# Redesigning a Minibinder, Side Chain by Side Chain

Our target is a DUF3368 domain-containing protein from Actinomycetota.

Target sequence: MTSKEPVSLVIDTGPLSHLAKAGWLSVLRSVAGGRTVVMTAEVEAELHEGLHRYPHLQQVLEARWIRTEELRSTAELTSFADFAARLVVGTRNVGEASVLAYAAVHDCVAVVDDGAARKAAHDFDVKQRGTLGLLCEAIREGLLTVDVVSDIADHLLESEYRLPFGPGNFRAWARENGLVPPDR

Starting binder: DEQEEDLIDQFRSIEFLGMLIKEKTEKLLNSDGIDMKEVQLIINMIIELGKKIDKFMKDYEDYLNS

Computed backbone of the complex, before any changes:
Amino acid sequence: MTSKEPVSLVIDTGPLSHLAKAGWLSVLRSVAGGRTVVMTAEVEAELHEGLHRYPHLQQVLEARWIRTEELRSTAELTSFADFAARLVVGTRNVGEASVLAYAAVHDCVAVVDDGAARKAAHDFDVKQRGTLGLLCEAIREGLLTVDVVSDIADHLLESEYRLPFGPGNFRAWARENGLVPPDR
Amino acid sequence: DEQEEDLIDQFRSIEFLGMLIKEKTEKLLNSDGIDMKEVQLIINMIIELGKKIDKFMKDYEDYLNS
Repeated sequence: MTSKEPVSLVIDTGPLSHLAKAGWLSVLRSVAGGRTVVMTAEVEAELHEGLHRYPHLQQVLEARWIRTEELRSTAELTSFADFAARLVVGTRNVGEASVLAYAAVHDCVAVVDDGAARKAAHDFDVKQRGTLGLLCEAIREGLLTVDVVSDIADHLLESEYRLPFGPGNFRAWARENGLVPPDR
Repeated sequence: DEQEEDLIDQFRSIEFLGMLIKEKTEKLLNSDGIDMKEVQLIINMIIELGKKIDKFMKDYEDYLNS
């Protein structure tokens, strides 16, 4: 029987960056549904490293409601090593490995978009969502409307984020794939 | 081969955990005092590294005998 802990939503650099670029970073407060929005110290470091090239990342660093967590326990660091074995290439993907390690130890949802990270999460039974999947889940839970998510999707597309549909087509795509309730 | 891929993953995990131990040890040695909580964490990480090596050696022997 595990003790009750505050539930977190731990988010990788990619989703944070893309939502900020689209002008929708604050939607994470709604999507969290009472969960604490978390990034790891490794993700925070990646945001700092990218600032000079991608000024929009400043929005994430200035968002006081996003908590930064350091991996400090043996369990967290051991898990980090396991995910890093799968994901890290040189200095790349350290943030993703840290996010999955945090999620694994704290039994919370990791928000990651990269295919390798999502496969690693699945293989280790770590709860995960992509950015689009997180938004669809928010609709199902009544935290966002289909119309709001359609607007977010269009803005993500305008900011050159890749989605499996074109502008204006979120609703049709989501229904076709069974990801949202009909007529909502 | 799935068995071979698992061995490679185990080796990389050992390597990465070793790097984390090294970094934390270097940081401890460069600090203005010894934080015994950090010493205990490093010790626990070394114990976990030993377990990973033990598992790797067993799985590697099983692989060679398969």

Every structure and binding effect here comes from computation rather than experiment.

## 1. D9E, F16M and L41M

We begin with D9E and F16M on the binder's first helix and L41M on its second, and the predicted effect is negative. E9 keeps the salt bridge to target R86, but M16 loses target F80 and M41 loses target R72 and S73. Poorer packing may be responsible, though we cannot single out one change.

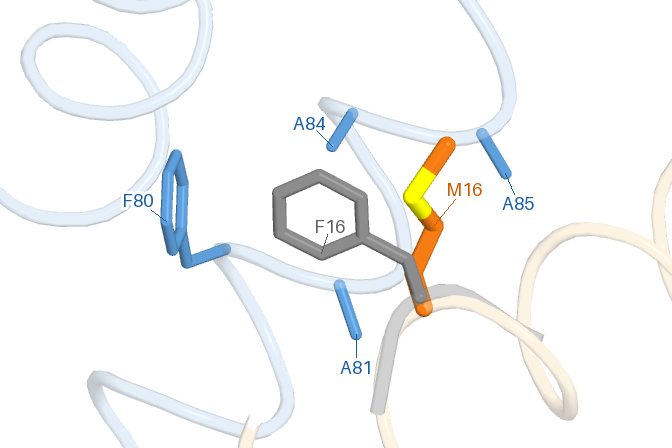
F16M beside target F80, A81, A84 and A85, with the old side chain gray, the new one orange and the target's residues blue. In every panel, a dashed line is a polar contact in that particular model; some don't hold up in repeat predictions, and the text doesn't count them.

## 2. F16L

F16L alone comes out behind in the prediction. Leucine still covers target A81 and A84 and adds A85, but gives up F80. Binder E38 also loses its salt bridge to target R72, so either loss could matter.

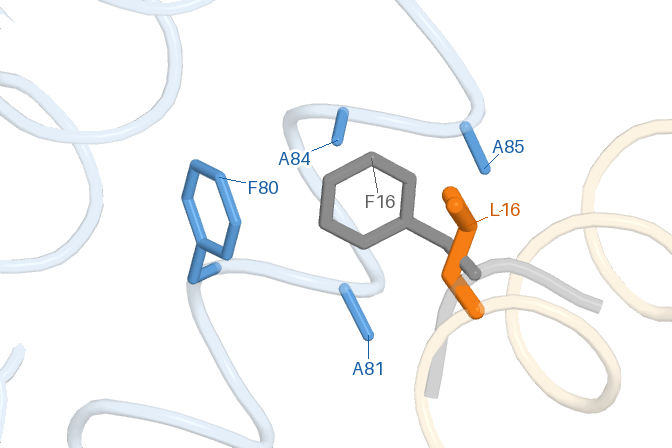
F16L beside target F80, A81, A84 and A85.

## 3. K52P

For K52P, on the second helix, the predicted effect is negative. The salt bridge to target D82 disappears, and binder N44 and E48 let go of target T74. Proline, which cannot donate a backbone hydrogen bond, may distort the helix as well as removing the charge.

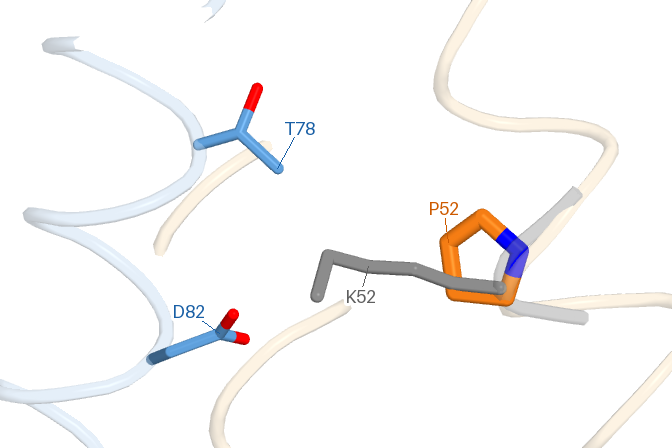
K52P with target T78 and D82.

## 4. L41A

Next is L41A, which falls behind in the prediction. Leucine rests against target R72, S73 and L77, where a loop meets a helix. Alanine trades that packing for a backbone hydrogen bond to target T74, apparently a poor exchange.

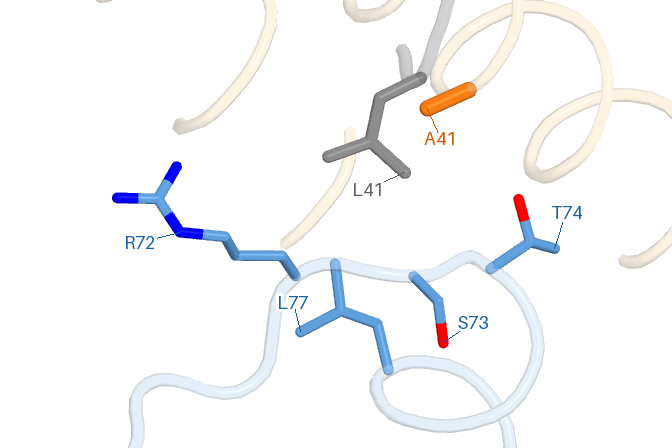
L41A with target R72, S73, T74 and L77.

## 5. R12H, L17M and L41F

Combine R12H, L17M and L41F, and the predicted effect is strongly negative. In the incumbent, still our starting design, R12 lies against target A85, L17 grazes target L77 and A81, and L41 meets the target's loop. This candidate cannot be placed reliably, so we have no new contacts to interpret.

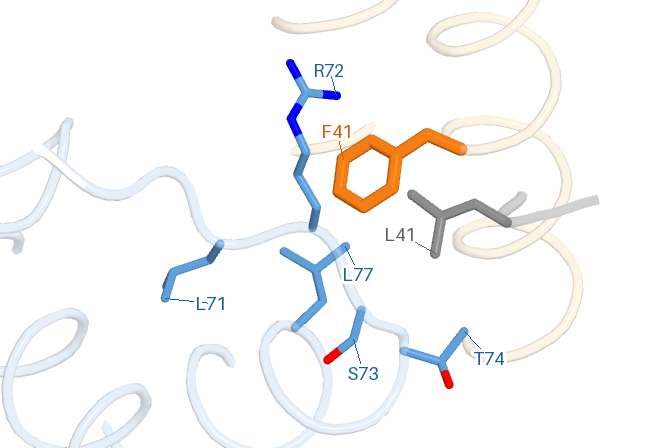
L41F with target L71, R72, S73, T74 and L77.

## 6. R12F, L41F and N44D

The candidate carrying R12F, L41F and N44D comes out behind in the prediction. F12 keeps target A85, and F41 adds target T74 to leucine's contacts. Meanwhile D44 only brushes T74, binder E48 leaves it, and binder K24 leaves target L77. An added contact in one place can accompany losses nearby.

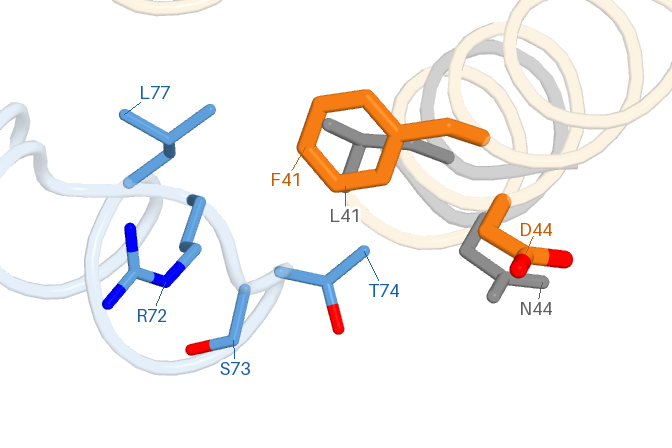
L41F and N44D with target R72, S73, T74 and L77.

## 7. L20T, K24V and K52N

Together, L20T, K24V and K52N land far behind in the prediction. In the incumbent, L20 covers target L77 and F80, K24 leans on L77, and K52 pairs with target D82. No dependable arrangement emerges afterward, perhaps because the shorter side chains sacrifice nonpolar contact and charge pairing at once.

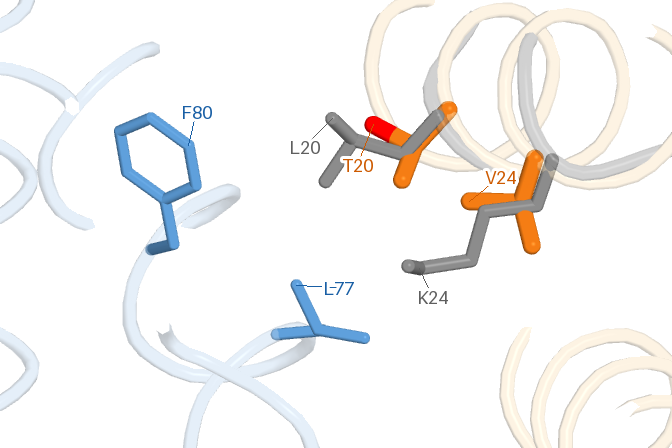
L20T and K24V laid onto the incumbent's pose, beside target L77 and F80.

## 8. E48Y

What about E48Y? Its predicted effect is strongly negative. The glutamate, on the second helix, sits against target T74; with tyrosine, the binder's placement becomes uncertain. The ring may be too bulky here, but we have no contacts to confirm that.

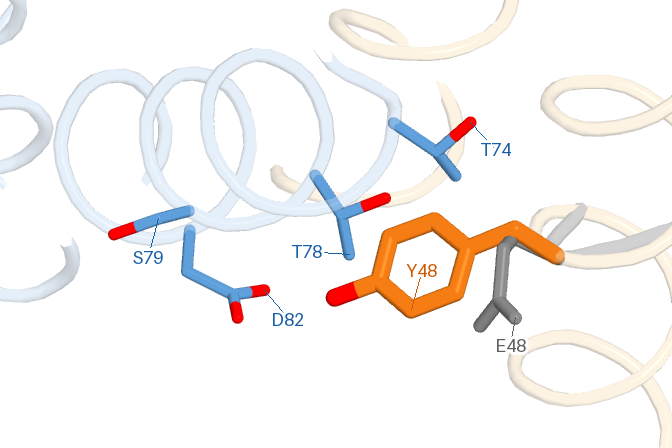
E48Y laid onto the incumbent's pose, near target T74, T78, S79 and D82.

## 9. S13D

Back on the first helix, S13D comes out far behind in the prediction. Serine hydrogen-bonds to target D82, while the aspartate candidate has no trustworthy docking position. The likely trouble is that a hydrogen-bond donor becomes a negative charge facing another negative charge.

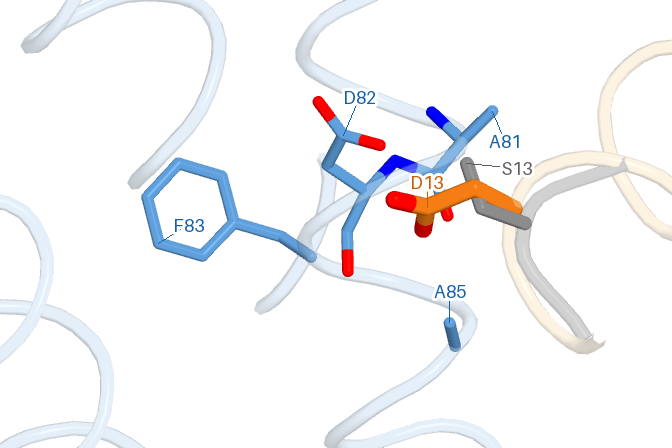
S13D laid onto the incumbent's pose, near target A81, D82, F83 and A85.

## 10. N44H

With N44H, the predicted effect is negative. Asparagine and histidine both touch target T74, so the contacts leave the difference unexplained.

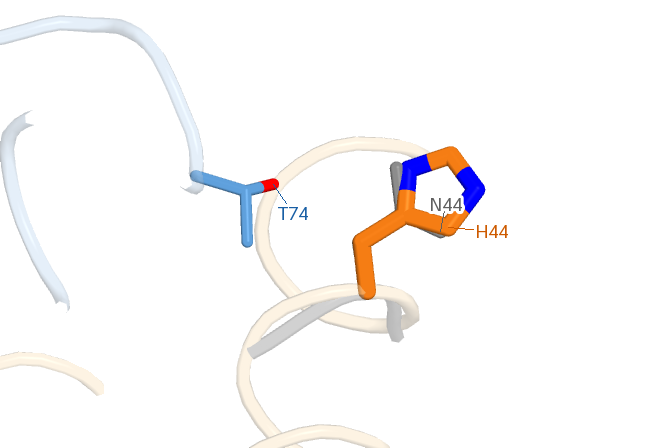
N44H beside target T74.

## 11. N44D

At the same position, N44D comes out ahead in the prediction and gives us a new incumbent. Aspartate keeps the contact with target T74, so we see no new interaction to credit. It is about the size of asparagine, which suggests that its charge helps. Notice that candidate 6 also contains this change: a combination can hide a useful substitution.

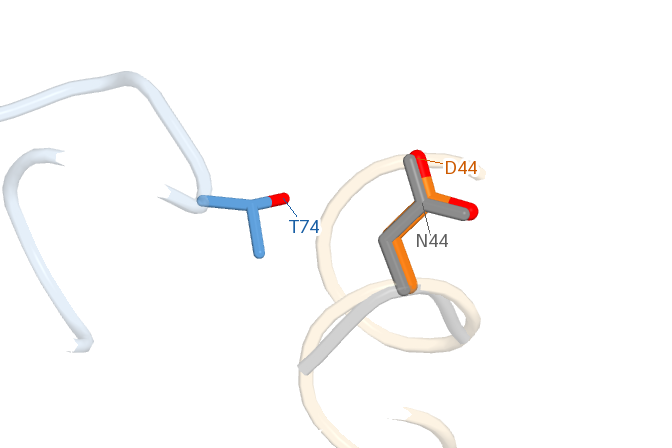
N44D beside target T74.

## 12. L20V

Carrying D44 forward, we turn to L20V, and the predicted effect is strongly negative. Valine still reaches target L77 and F80, but binder F16 shifts off F80 and onto target A85 and V88. Shorter and less suited to a helix than leucine, valine may unsettle the surrounding packing.

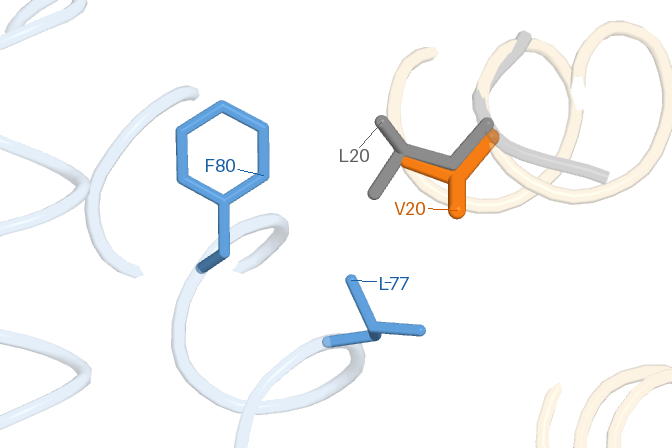
L20V with target L77 and F80.

## 13. D9Y

The predicted effect of D9Y is positive, and it joins N44D in the incumbent. Aspartate's salt bridge to target R86 gives way to tyrosine packing against that same arginine. An aromatic ring offers arginine a broad surface, which may be worth more than a charge pair competing with water.

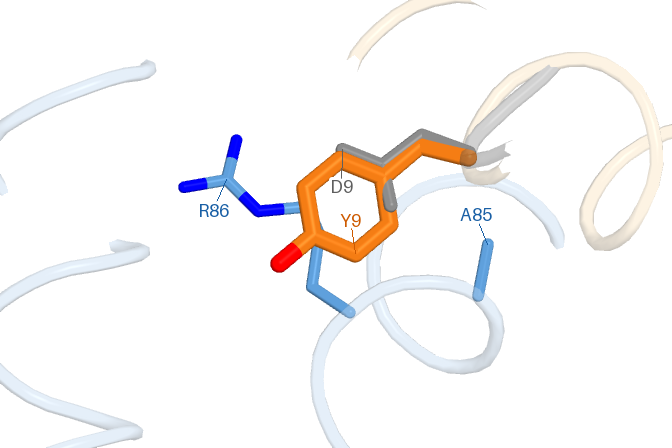
D9Y with target A85 and R86.

## 14. Y9L, F16M and L20R

Y9L, F16M and L20R put this candidate far behind in the prediction. L9 keeps target R86, while M16 loses target F80 and gains V88. R20 still touches target L77 and F80 and even forms a salt bridge with target E42. A charge on that nonpolar patch may be costly, although the other changes could contribute.

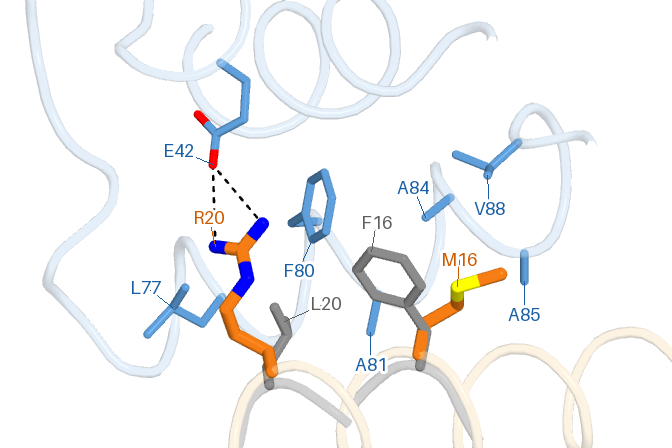
F16M and L20R with target E42, L77, F80, A81, A84, A85 and V88.

## 15. L20E

On its own, L20E has a strongly negative predicted effect. Where leucine nestles against target L77 and F80, glutamate merely skims them and A81, and binder L41 loses target R72. Taken with valine's result, this suggests that position 20 needs leucine's shape as well as its oily character.

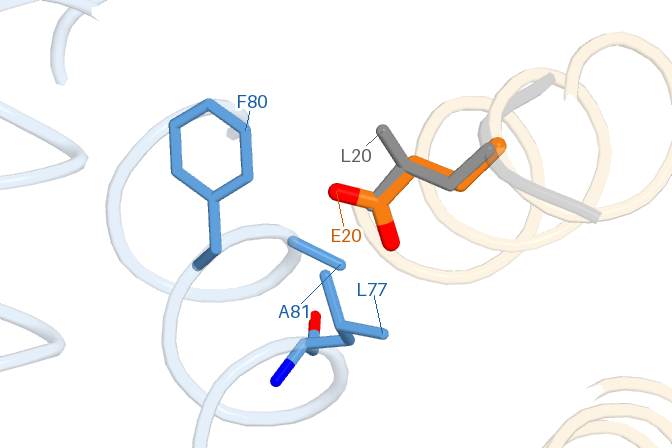
L20E with target L77, F80 and A81.

## 16. K24I, L41M and D44R

Now take K24I, L41M and D44R, which come out far behind in the prediction. I24 hardly reaches target L77, and M41 loses target R72 while gaining a backbone hydrogen bond to T74. R44 stays against target T74, but binder E48 loses it. Reversing the charge at position 44 is one suspect, though it is not tested alone.

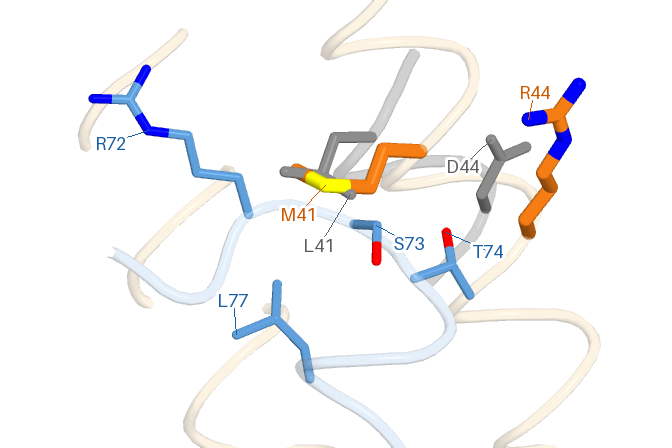
L41M and D44R with target R72, S73, T74 and L77.

## 17. F16I, E38A and Y60K

For F16I, E38A and Y60K, the predicted effect is positive, and all three enter the incumbent. I16 exchanges target F80 for A85, keeping A81 and A84. Binder positions 38 and 60 make no lasting target contact just before or after the change.

Elsewhere, binder D6 gains a salt bridge to target R86, and binder S13 gains a hydrogen bond to the backbone of target D82. In return, binder R12 loses its hydrogen bond to the backbone of target V88, and binder K24 and L41 lose target L77 and R72, respectively. The first helix may be settling differently. Still, F16L touches the same alanines and falls behind, so we cannot credit isoleucine alone.

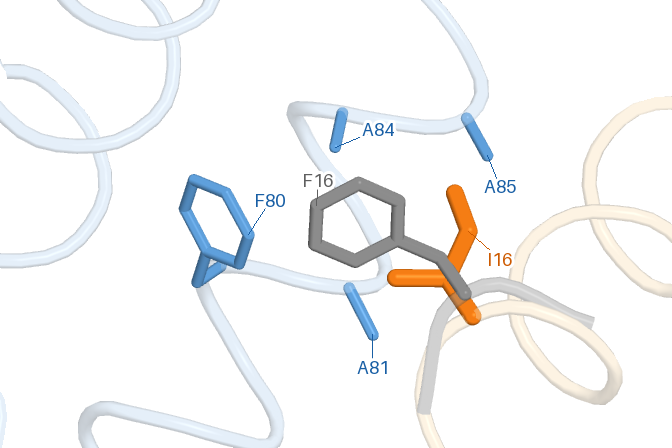
F16I beside target F80, A81, A84 and A85.

## What this target wants from a binder

Our best design is candidate 17, carrying D9Y, F16I, E38A, N44D and Y60K. It comes out far ahead of the start in the prediction, with a confidently modelled interface.

Final binder: DEQEEDLIYQFRSIEILGMLIKEKTEKLLNSDGIDMKAVQLIIDMIIELGKKIDKFMKDKEDYLNS

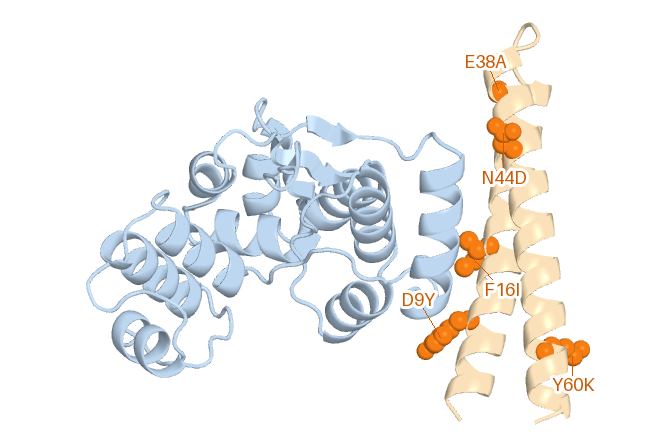
The whole final complex, with the target pale blue, the binder pale orange and the side chains that differ from the start as orange spheres.

On the binder's first helix, the predictions favor leucine at position 20 against target L77 and F80, and a nonpolar side chain at 16 over target A81, A84 and A85, with isoleucine supported only in combination. They favor serine at 13, hydrogen-bonding to target D82, and tyrosine at 9 against target R86. Binder D6 pairs with that arginine, while binder R12 rests on target A85.

On the second helix, they favor leucine at 41 against target S73, T74 and L77, aspartate at 44 and glutamate at 48 beside target T74, and lysine at 52 opposite target D82. Binder M45 adds nonpolar contact with target L77.

Above all, the predictions argue against a shorter or charged side chain at 20, an acid at 13 and a bulky ring at 48. They also disfavor proline at 52, alanine at 41 and histidine at 44.